Designing a minibinder against a DUF4194 domain-containing protein from Xanthobacter oligotrophicus

Target sequence: MLHETLRDLSPERLADVRRAIHHLMHRQFFLVSVGAGAVRRVFDNPRLREVVRAHFDLAGYDFQFNDEEGWYGILPRPDEAVVRKMSPTNTLVLLALALHWQRSMESGEVDARANAVTGVTAVWEQLEEKLIAGKGPALDVDRFLDILKSEFEPKEIVSVGPFDPEAGDAPMLIRPFVRFLAGEDALMRLANYLDGEDLALRREEEAASGGQEPDADEREAG

Starting binder, 90 residues: MKRSREENEELLEEIEEYIRSFLRNAPRSEIIDELRESFRRFFRELIRQGFSKSDLIEFMMIYAGVYLEFFGDDDDEDFYNYIFYGRRRR

Modelled complex:
Amino acid sequence: MLHETLRDLSPERLADVRRAIHHLMHRQFFLVSVGAGAVRRVFDNPRLREVVRAHFDLAGYDFQFNDEEGWYGILPRPDEAVVRKMSPTNTLVLLALALHWQRSMESGEVDARANAVTGVTAVWEQLEEKLIAGKGPALDVDRFLDILKSEFEPKEIVSVGPFDPEAGDAPMLIRPFVRFLAGEDALMRLANYLDGEDLALRREEEAASGGQEPDADEREAG
Amino acid sequence: MKRSREENEELLEEIEEYIRSFLRNAPRSEIIDELRESFRRFFRELIRQGFSKSDLIEFMMIYAGVYLEFFGDDDDEDFYNYIFYGRRRR
């Protein structure tokens, strides 16, 4: 029971648990390689980690982590959790990051923690290539860079290094958890949500119109 | 046999043109609802047809680009959360 576990914690451990909760509330993801040691120790301790998981589960978030990639995070469940707003322009940039990460993963061009190793201009050119059909929003490379540094780097979704004259670009890492925000995993969560919504709606319509429950035919495709 | 990259790009271009043609001719009050419903309809269809993960992300970028062209960043409809979490506006 969550409150029983809290009652047994020392003041120092309780403060560390609170620190971990605040980190995930504000940043959504915790990166082991750069994150505070006190928060890392909470996540390394299965009992303390369970307190964090239970807290967010009550709030409507799935707690997830990946030891090989080195992160912990929370993902809002559809219809249950506080929704973080993101502008359409920032969403487009996030999708470009997710696309580039997905392609790097598919080609095996990721590092040991599954970061895409790339550059700012390389990602910009990919985005521009897909959207240049004369329909572009008012998005140029300077605004793209501003968005990376203001919206995504503070949350560790990317890491942007200084300009490298030899490469002719600023190096950038794209973190693997971007896939849960706008990549394949986010798309699969949406697909599952839509399937569940359709099934629930169908059951409500059957209850309202006929009062019968066809056991064998409750599948949406079926 | 999988579809070629060229064939996938052509289908995505056809979807984009369909969306743009509808949006040019529809009243504004109907555009948001149709954009949302066509997104979900095409998304399901692309999954059913076995489009790759990268292609699905490209499809999402098409919708984001079209949305930006017609509505800009003034996002009263909470575009990100509607697209990814199924939230409906009140």

The target site is largely helical, with hydrophobic patches at L92, L95 and L99 and at L187, L190 and L194. Basic R103 and K130 border the first, acidic E197 and D198 border the second, and a loop around M86 lies alongside. Binder helix 3 covers the first patch, helix 2 covers the second, and helix 4 meets the loop. All structures and outcomes here are model predictions, so experiments might show something different.

The first mutant changes M to F at position 60 and F to T at position 79, and it ranks worse than the start. Binder F60 touches target L95 and L187, as methionine does, but binder T79 loses the ring's contact with target P88 and T91, a plausible cost. Neither mutation is kept.

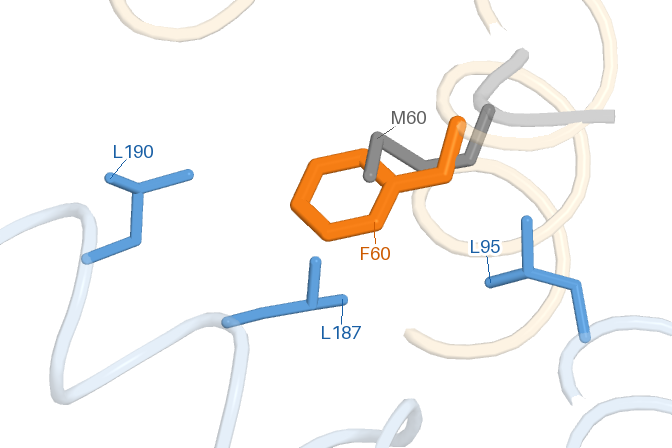
M to F at position 60, with the old side chain gray, the new one orange, and target L95, L187 and L190 blue. The close-ups each come from a single predicted structure, whose polar contacts are dashed; the text goes by what most predictions agree on, which may be fewer bonds.

With R to E at position 20 and M to N at position 60, computed binding goes down. Position 20 no longer places a positive charge near target K135, but the shorter, polar binder N60 fails to reach target L187 and probably suits the leucines poorly. The start remains the best design so far.

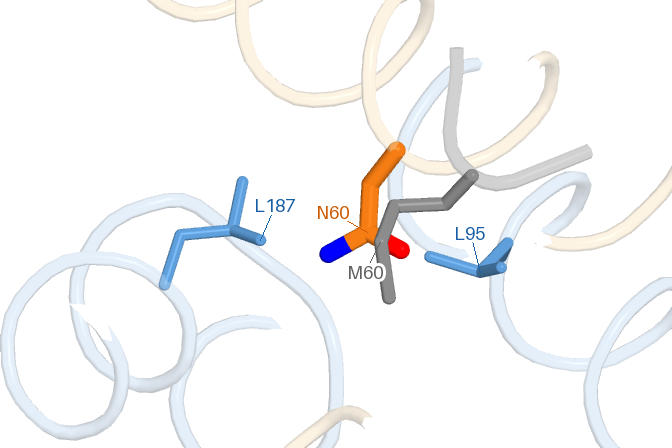
M to N at position 60, beside target L95 and L187.

Next come I to V at position 57, A to L at 64, Y to I at 80 and N to S at 81. The combination is predicted to be severely damaging and is dropped. Binder V57 loses target A98, Q102 and G183, while binder I80 lacks tyrosine's hydrogen bond to the backbone of target L181. Either loss could contribute.

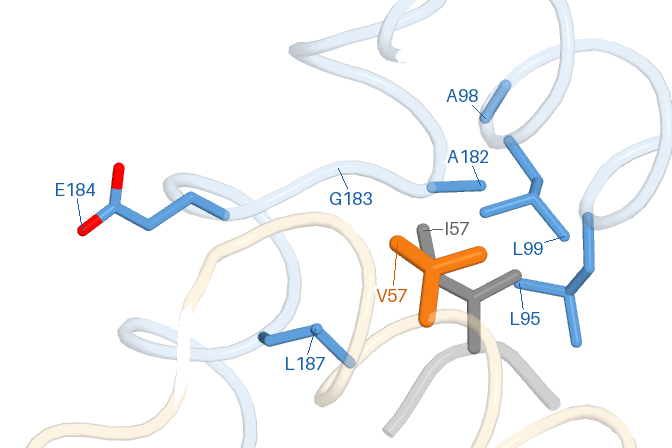
I to V at position 57, with target L95, A98, L99 and G183.

Changing D to E at position 73 and N to E at position 81 leaves the rank about the same, so the start is retained. Position 73 gives up its hydrogen bonds to target T89 and its salt bridge to target R143. Binder D74 bonds to that threonine instead, which may compensate.

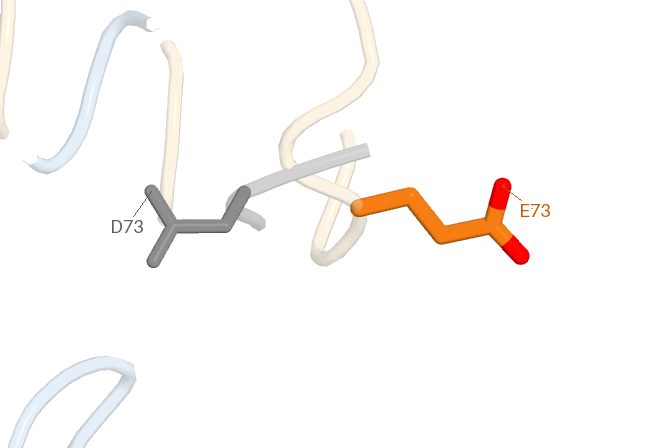
D to E at position 73, with the old binder laid onto the new pose and no target residue near enough to draw.

The pairing of E to Q at position 69 and D to M at position 73 is computed to be unfavorable and is set aside. Binder Q69 gains a hydrogen bond to the backbone of target I132, while binder M73 loses target T89 and R143. Binder D74 again steps in, so these contacts do not clearly explain the decline.

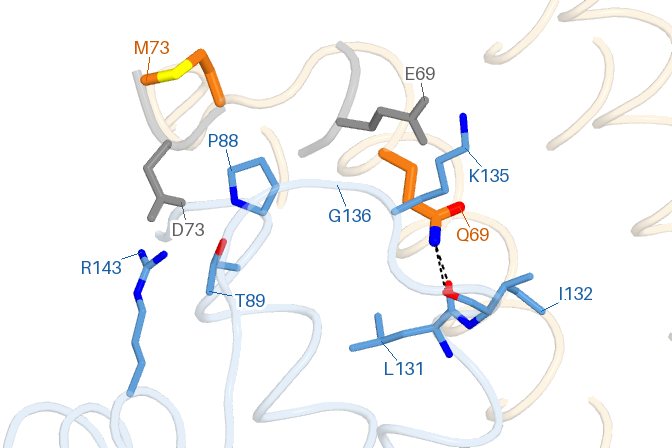
E to Q at position 69 and D to M at 73, with target P88, T89, I132, K135 and R143.

With K to V at position 53 and G to L at position 65, computed binding goes up. Binder V53 still touches target Q102 and E184 but forfeits the salt bridge to the latter. Binder L65 reaches target L92 and K130, where glycine makes no lasting contact. Added packing and leucine's greater helix propensity are likely benefits, although the mutations are not separated. Both carry forward.

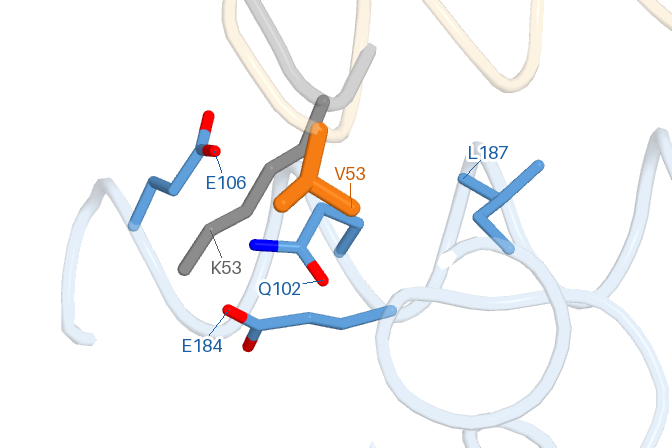
K to V at position 53, near target Q102 and E184.

The next mutant combines L to I at position 11, S to E at 54, F to L at 59 and L to I at 68. It ranks better and becomes the best design so far. Position 54 trades a hydrogen bond to target E106 for contact with target L99 and a salt bridge to target R103, though its new charge lies near E106. Binder I68 keeps the same partners, and positions 11 and 59 lie off the interface, so any effect of theirs is presumably indirect. No single mutation can be credited.

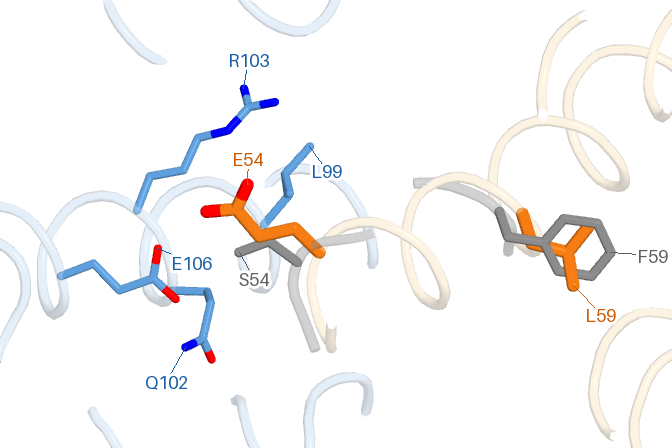
S to E at position 54 and F to L at 59, with target L99, R103 and E106.

Changing F to L at position 42 and Y to F at position 85 is predicted to be damaging, and neither is kept. Position 42 has no stable target contact either way. Without the hydroxyl, binder F85 retains target P78 but loses L190 and Y193, suggesting that tyrosine sits better there.

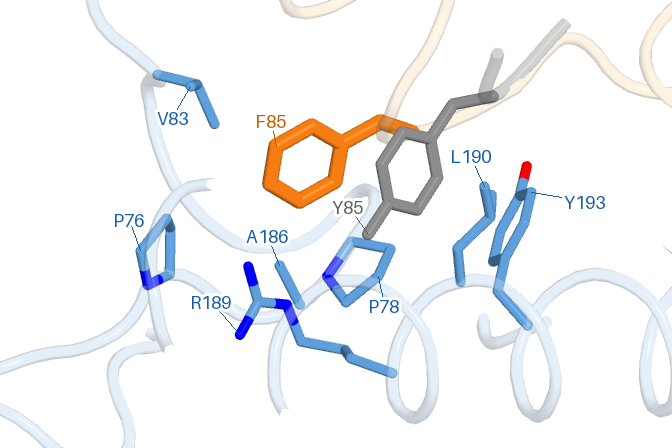
Y to F at position 85, among target P78, L190 and Y193.

Together, M to F at position 60, A to Q at 64, L to D at 65 and N to L at 81 send computed binding sharply down and are discarded. The binder shifts: positions 64 and 65 leave target L92, and binder F39 and R40 lose target L190 and L194, respectively. Putting polar groups against a leucine patch may drive the rearrangement.

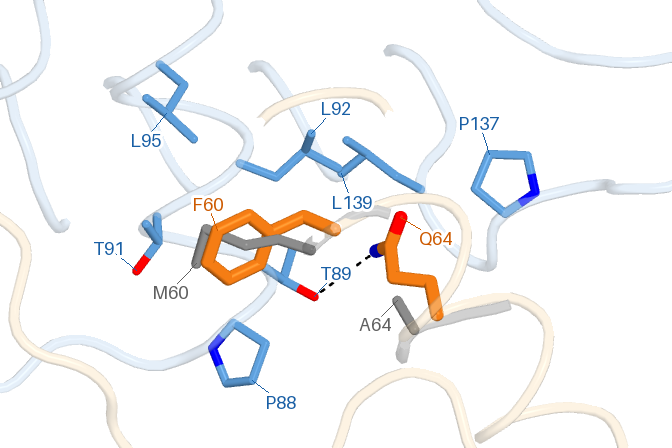
M to F at position 60 and A to Q at 64, with the old binder laid onto the new pose near target T89, L92 and L95.

A mutant with V to N at position 53 and E to Q at position 58 is predicted to be tolerated, with no gain to carry forward. Binder N53 lies against target E184 and L187. Binder Q58 keeps target K130 but loses the salt bridge to target R103, perhaps cheaply because binder E54 also pairs with that arginine.

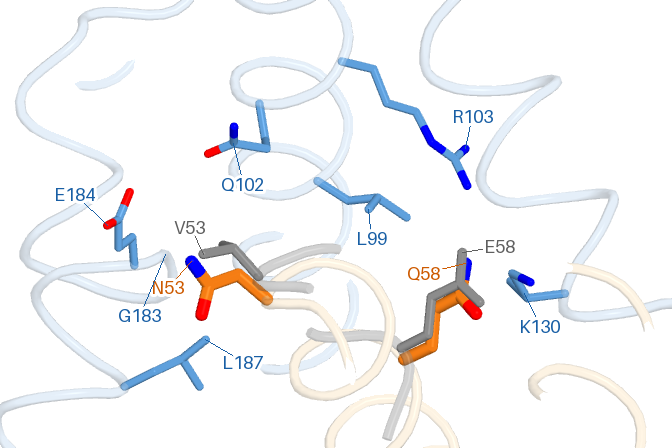
V to N at position 53 and E to Q at 58, with target R103, K130, E184 and L187.

Combining E to R at position 58, F to Y at 79, F to I at 84 and R to K at 87 ranks worse and is not retained. Binder R58 brings positive charge beside target R103 and K130, and repulsion may cost more than simply removing the acid. Binder Y79 also loses a backbone hydrogen bond with target M86.

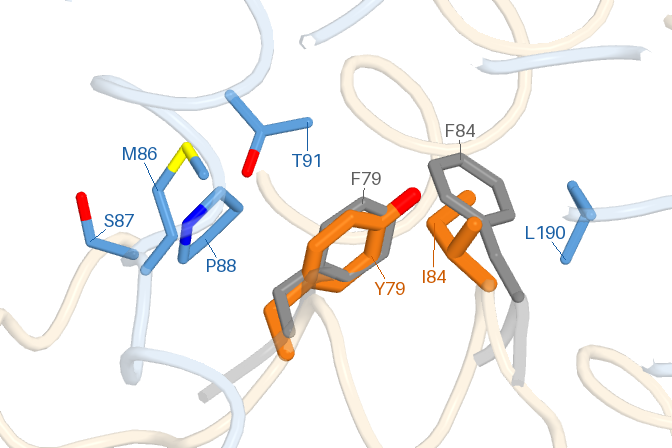
F to Y at position 79 and F to I at 84, with target M86, P88, T91 and L190.

After V to Q at position 53 and I to Y at position 57, computed binding goes down, and the pair is dropped. Binder Q53 has the same partners as the tolerated asparagine, and binder Y57 still meets target L95, A98 and L99. The bulky ring may fit less well, but the contacts do not establish this.

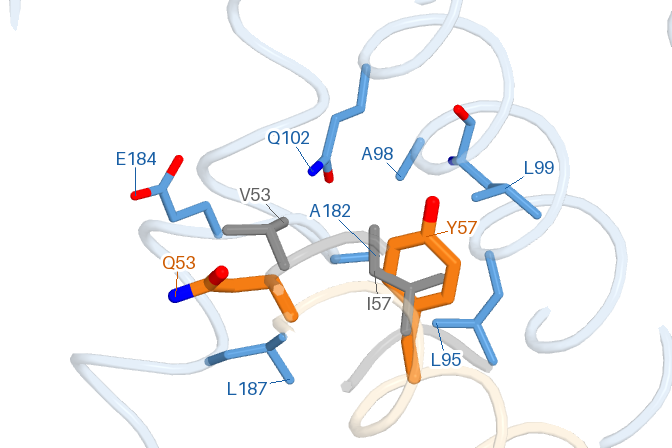
I to Y at position 57 and V to Q at 53, with target L95, A98, L99 and E184.

For L to I at position 65 and D to Q at position 78, computed binding is essentially unchanged, and the best design so far stands. Binder I65 keeps target L92 and K130 and adds L131, so either aliphatic side chain appears to fit. Binder Q78 only grazes target K85, and backbone hydrogen bonds to target M86 and S87 disappear without an evident net cost.

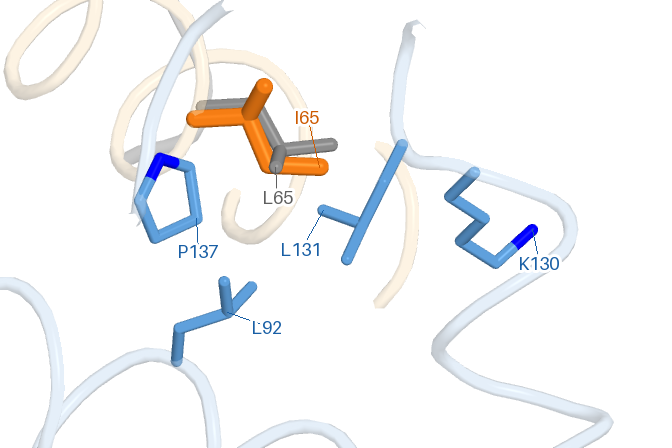
L to I at position 65, beside target L92, K130 and L131.

The set of R to V at position 44, L to I at 65, E to L at 69 and D to W at 76 is computed to be unfavorable and is left behind. Binder V44 still touches target L194 but cannot form arginine's salt bridges to target D195 and D198. That loss may outweigh the new hydrogen bond from binder W76 to target T91. Position 69 also moves from target K135 to G136.

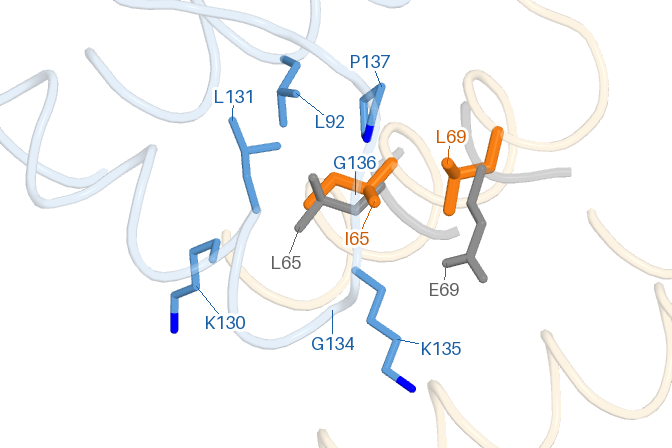
L to I at position 65 and E to L at 69, with target L92, L131, K135 and G136.

With E to T at position 54 and E to I at position 77, the design ranks about level, and neither is adopted. Binder T54 keeps target L99 without bridging to R103, and binder I77 exchanges a backbone bond with target S87 for contact with P88. The salt bridge from position 54 thus seems dispensable.

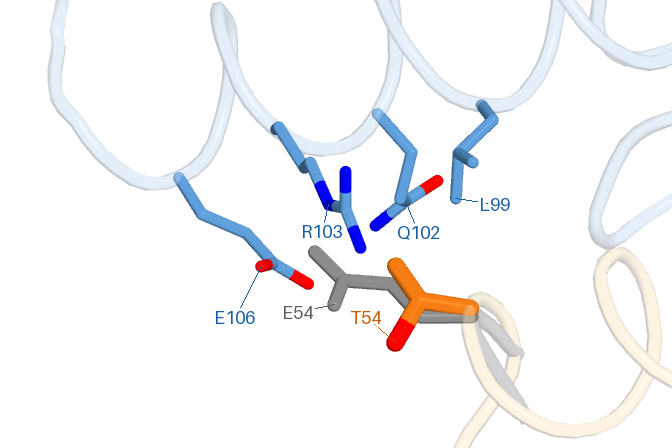
E to T at position 54, near target L99, Q102 and R103.

Another mutant carries R to E at position 40, D to E at 76, E to S at 77 and R to A at 87. It is predicted to be tolerated but does not displace the best design so far. Binder E40 stays against target L194 while losing the salt bridges to E197 and D198. A new bridge from binder E76 to target K85 may offset this.

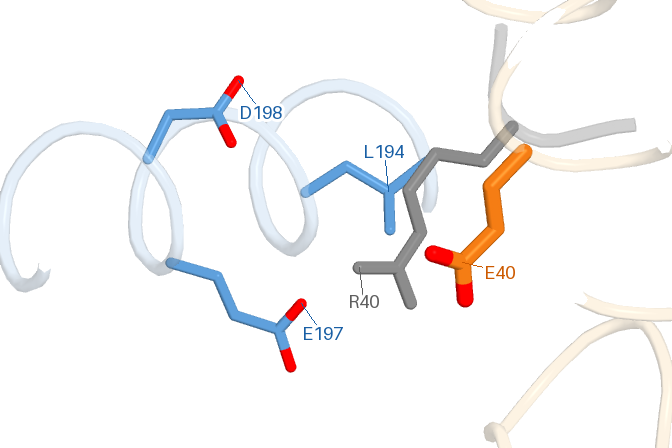
R to E at position 40, with target L194, E197 and D198.

Changing R to E at position 44 and I to F at position 57 is predicted to be damaging, so both are rejected. Binder E44 faces target D195 and D198 with a like charge, replacing the salt bridges. Binder F57 adds contact with target A182 and G183, but whether the ring helps or hurts is unresolved.

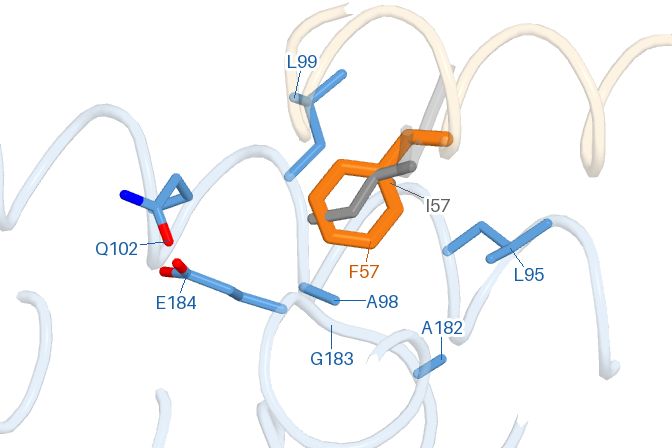
I to F at position 57, among target L95, A98, L99, A182 and G183.

A mutant with E to I at position 69, E to Q at 77, N to K at 81 and F to D at 84 ranks far worse and is discarded. The binder moves, losing hydrogen bonds to the backbone of target M86 and L194. Binder F84 only brushes target T91, L190 and L194, whereas the aspartate meets target V83. Replacing that ring with a charge may unsettle helix 4.

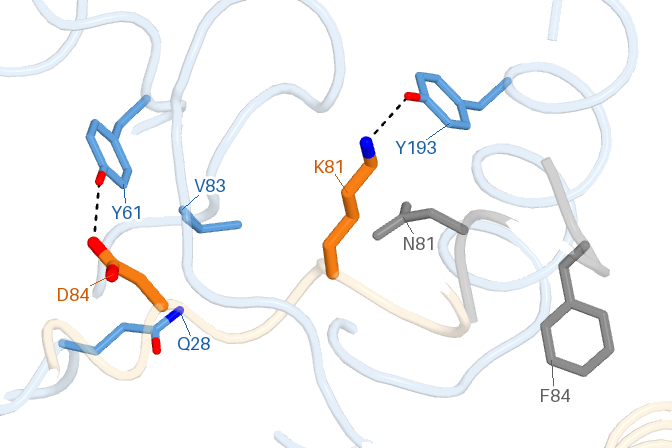
F to D at position 84 and N to K at 81, with the old binder laid onto the new pose near target V83 and Y193.

The best design overall ranks far better than the start, and its interface is predicted with confidence. It carries L to I at position 11, K to V at 53, S to E at 54, F to L at 59, G to L at 65 and L to I at 68.

Final sequence: MKRSREENEEILEEIEEYIRSFLRNAPRSEIIDELRESFRRFFRELIRQGFSVEDLIELMMIYALVYIEFFGDDDDEDFYNYIFYGRRRR

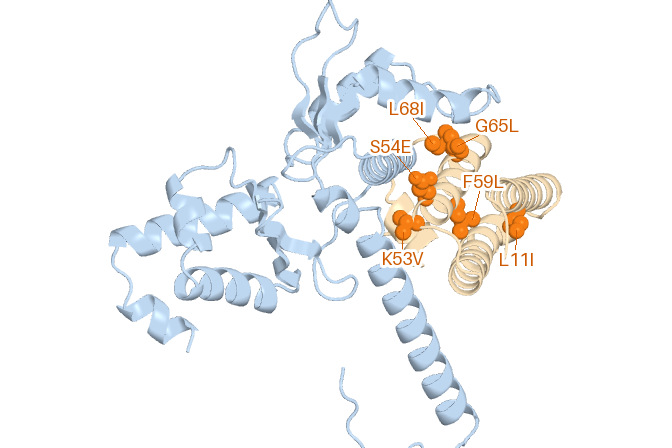
The final complex, with the target pale blue, the binder pale orange and the side chains changed from the start as orange spheres.

The predictions favor an aliphatic face on binder helix 3, with I57, M60, M61, A64 and leucine or isoleucine at 65 covering target L92, L95 and L99. On helix 2, binder F39 and F43, never varied, cover the other leucine patch, while binder R44 pairs with target D195 and D198. On helix 4, the favored designs keep aromatic F79, Y80, F84 and Y85. Acids at binder positions 54 and 58 suit target R103, though either can be neutral, and positions 40, 53 and 77 also allow some variety.

Because the mutations come in groups, preferences at single positions are inferences. With that limit, the predictions favor avoiding polar side chains at binder positions 60, 64 and 65, smaller or aromatic replacements for I57, positive charge at 58, loss of arginine at 44, and loss of the helix 4 rings or the hydroxyl of Y85.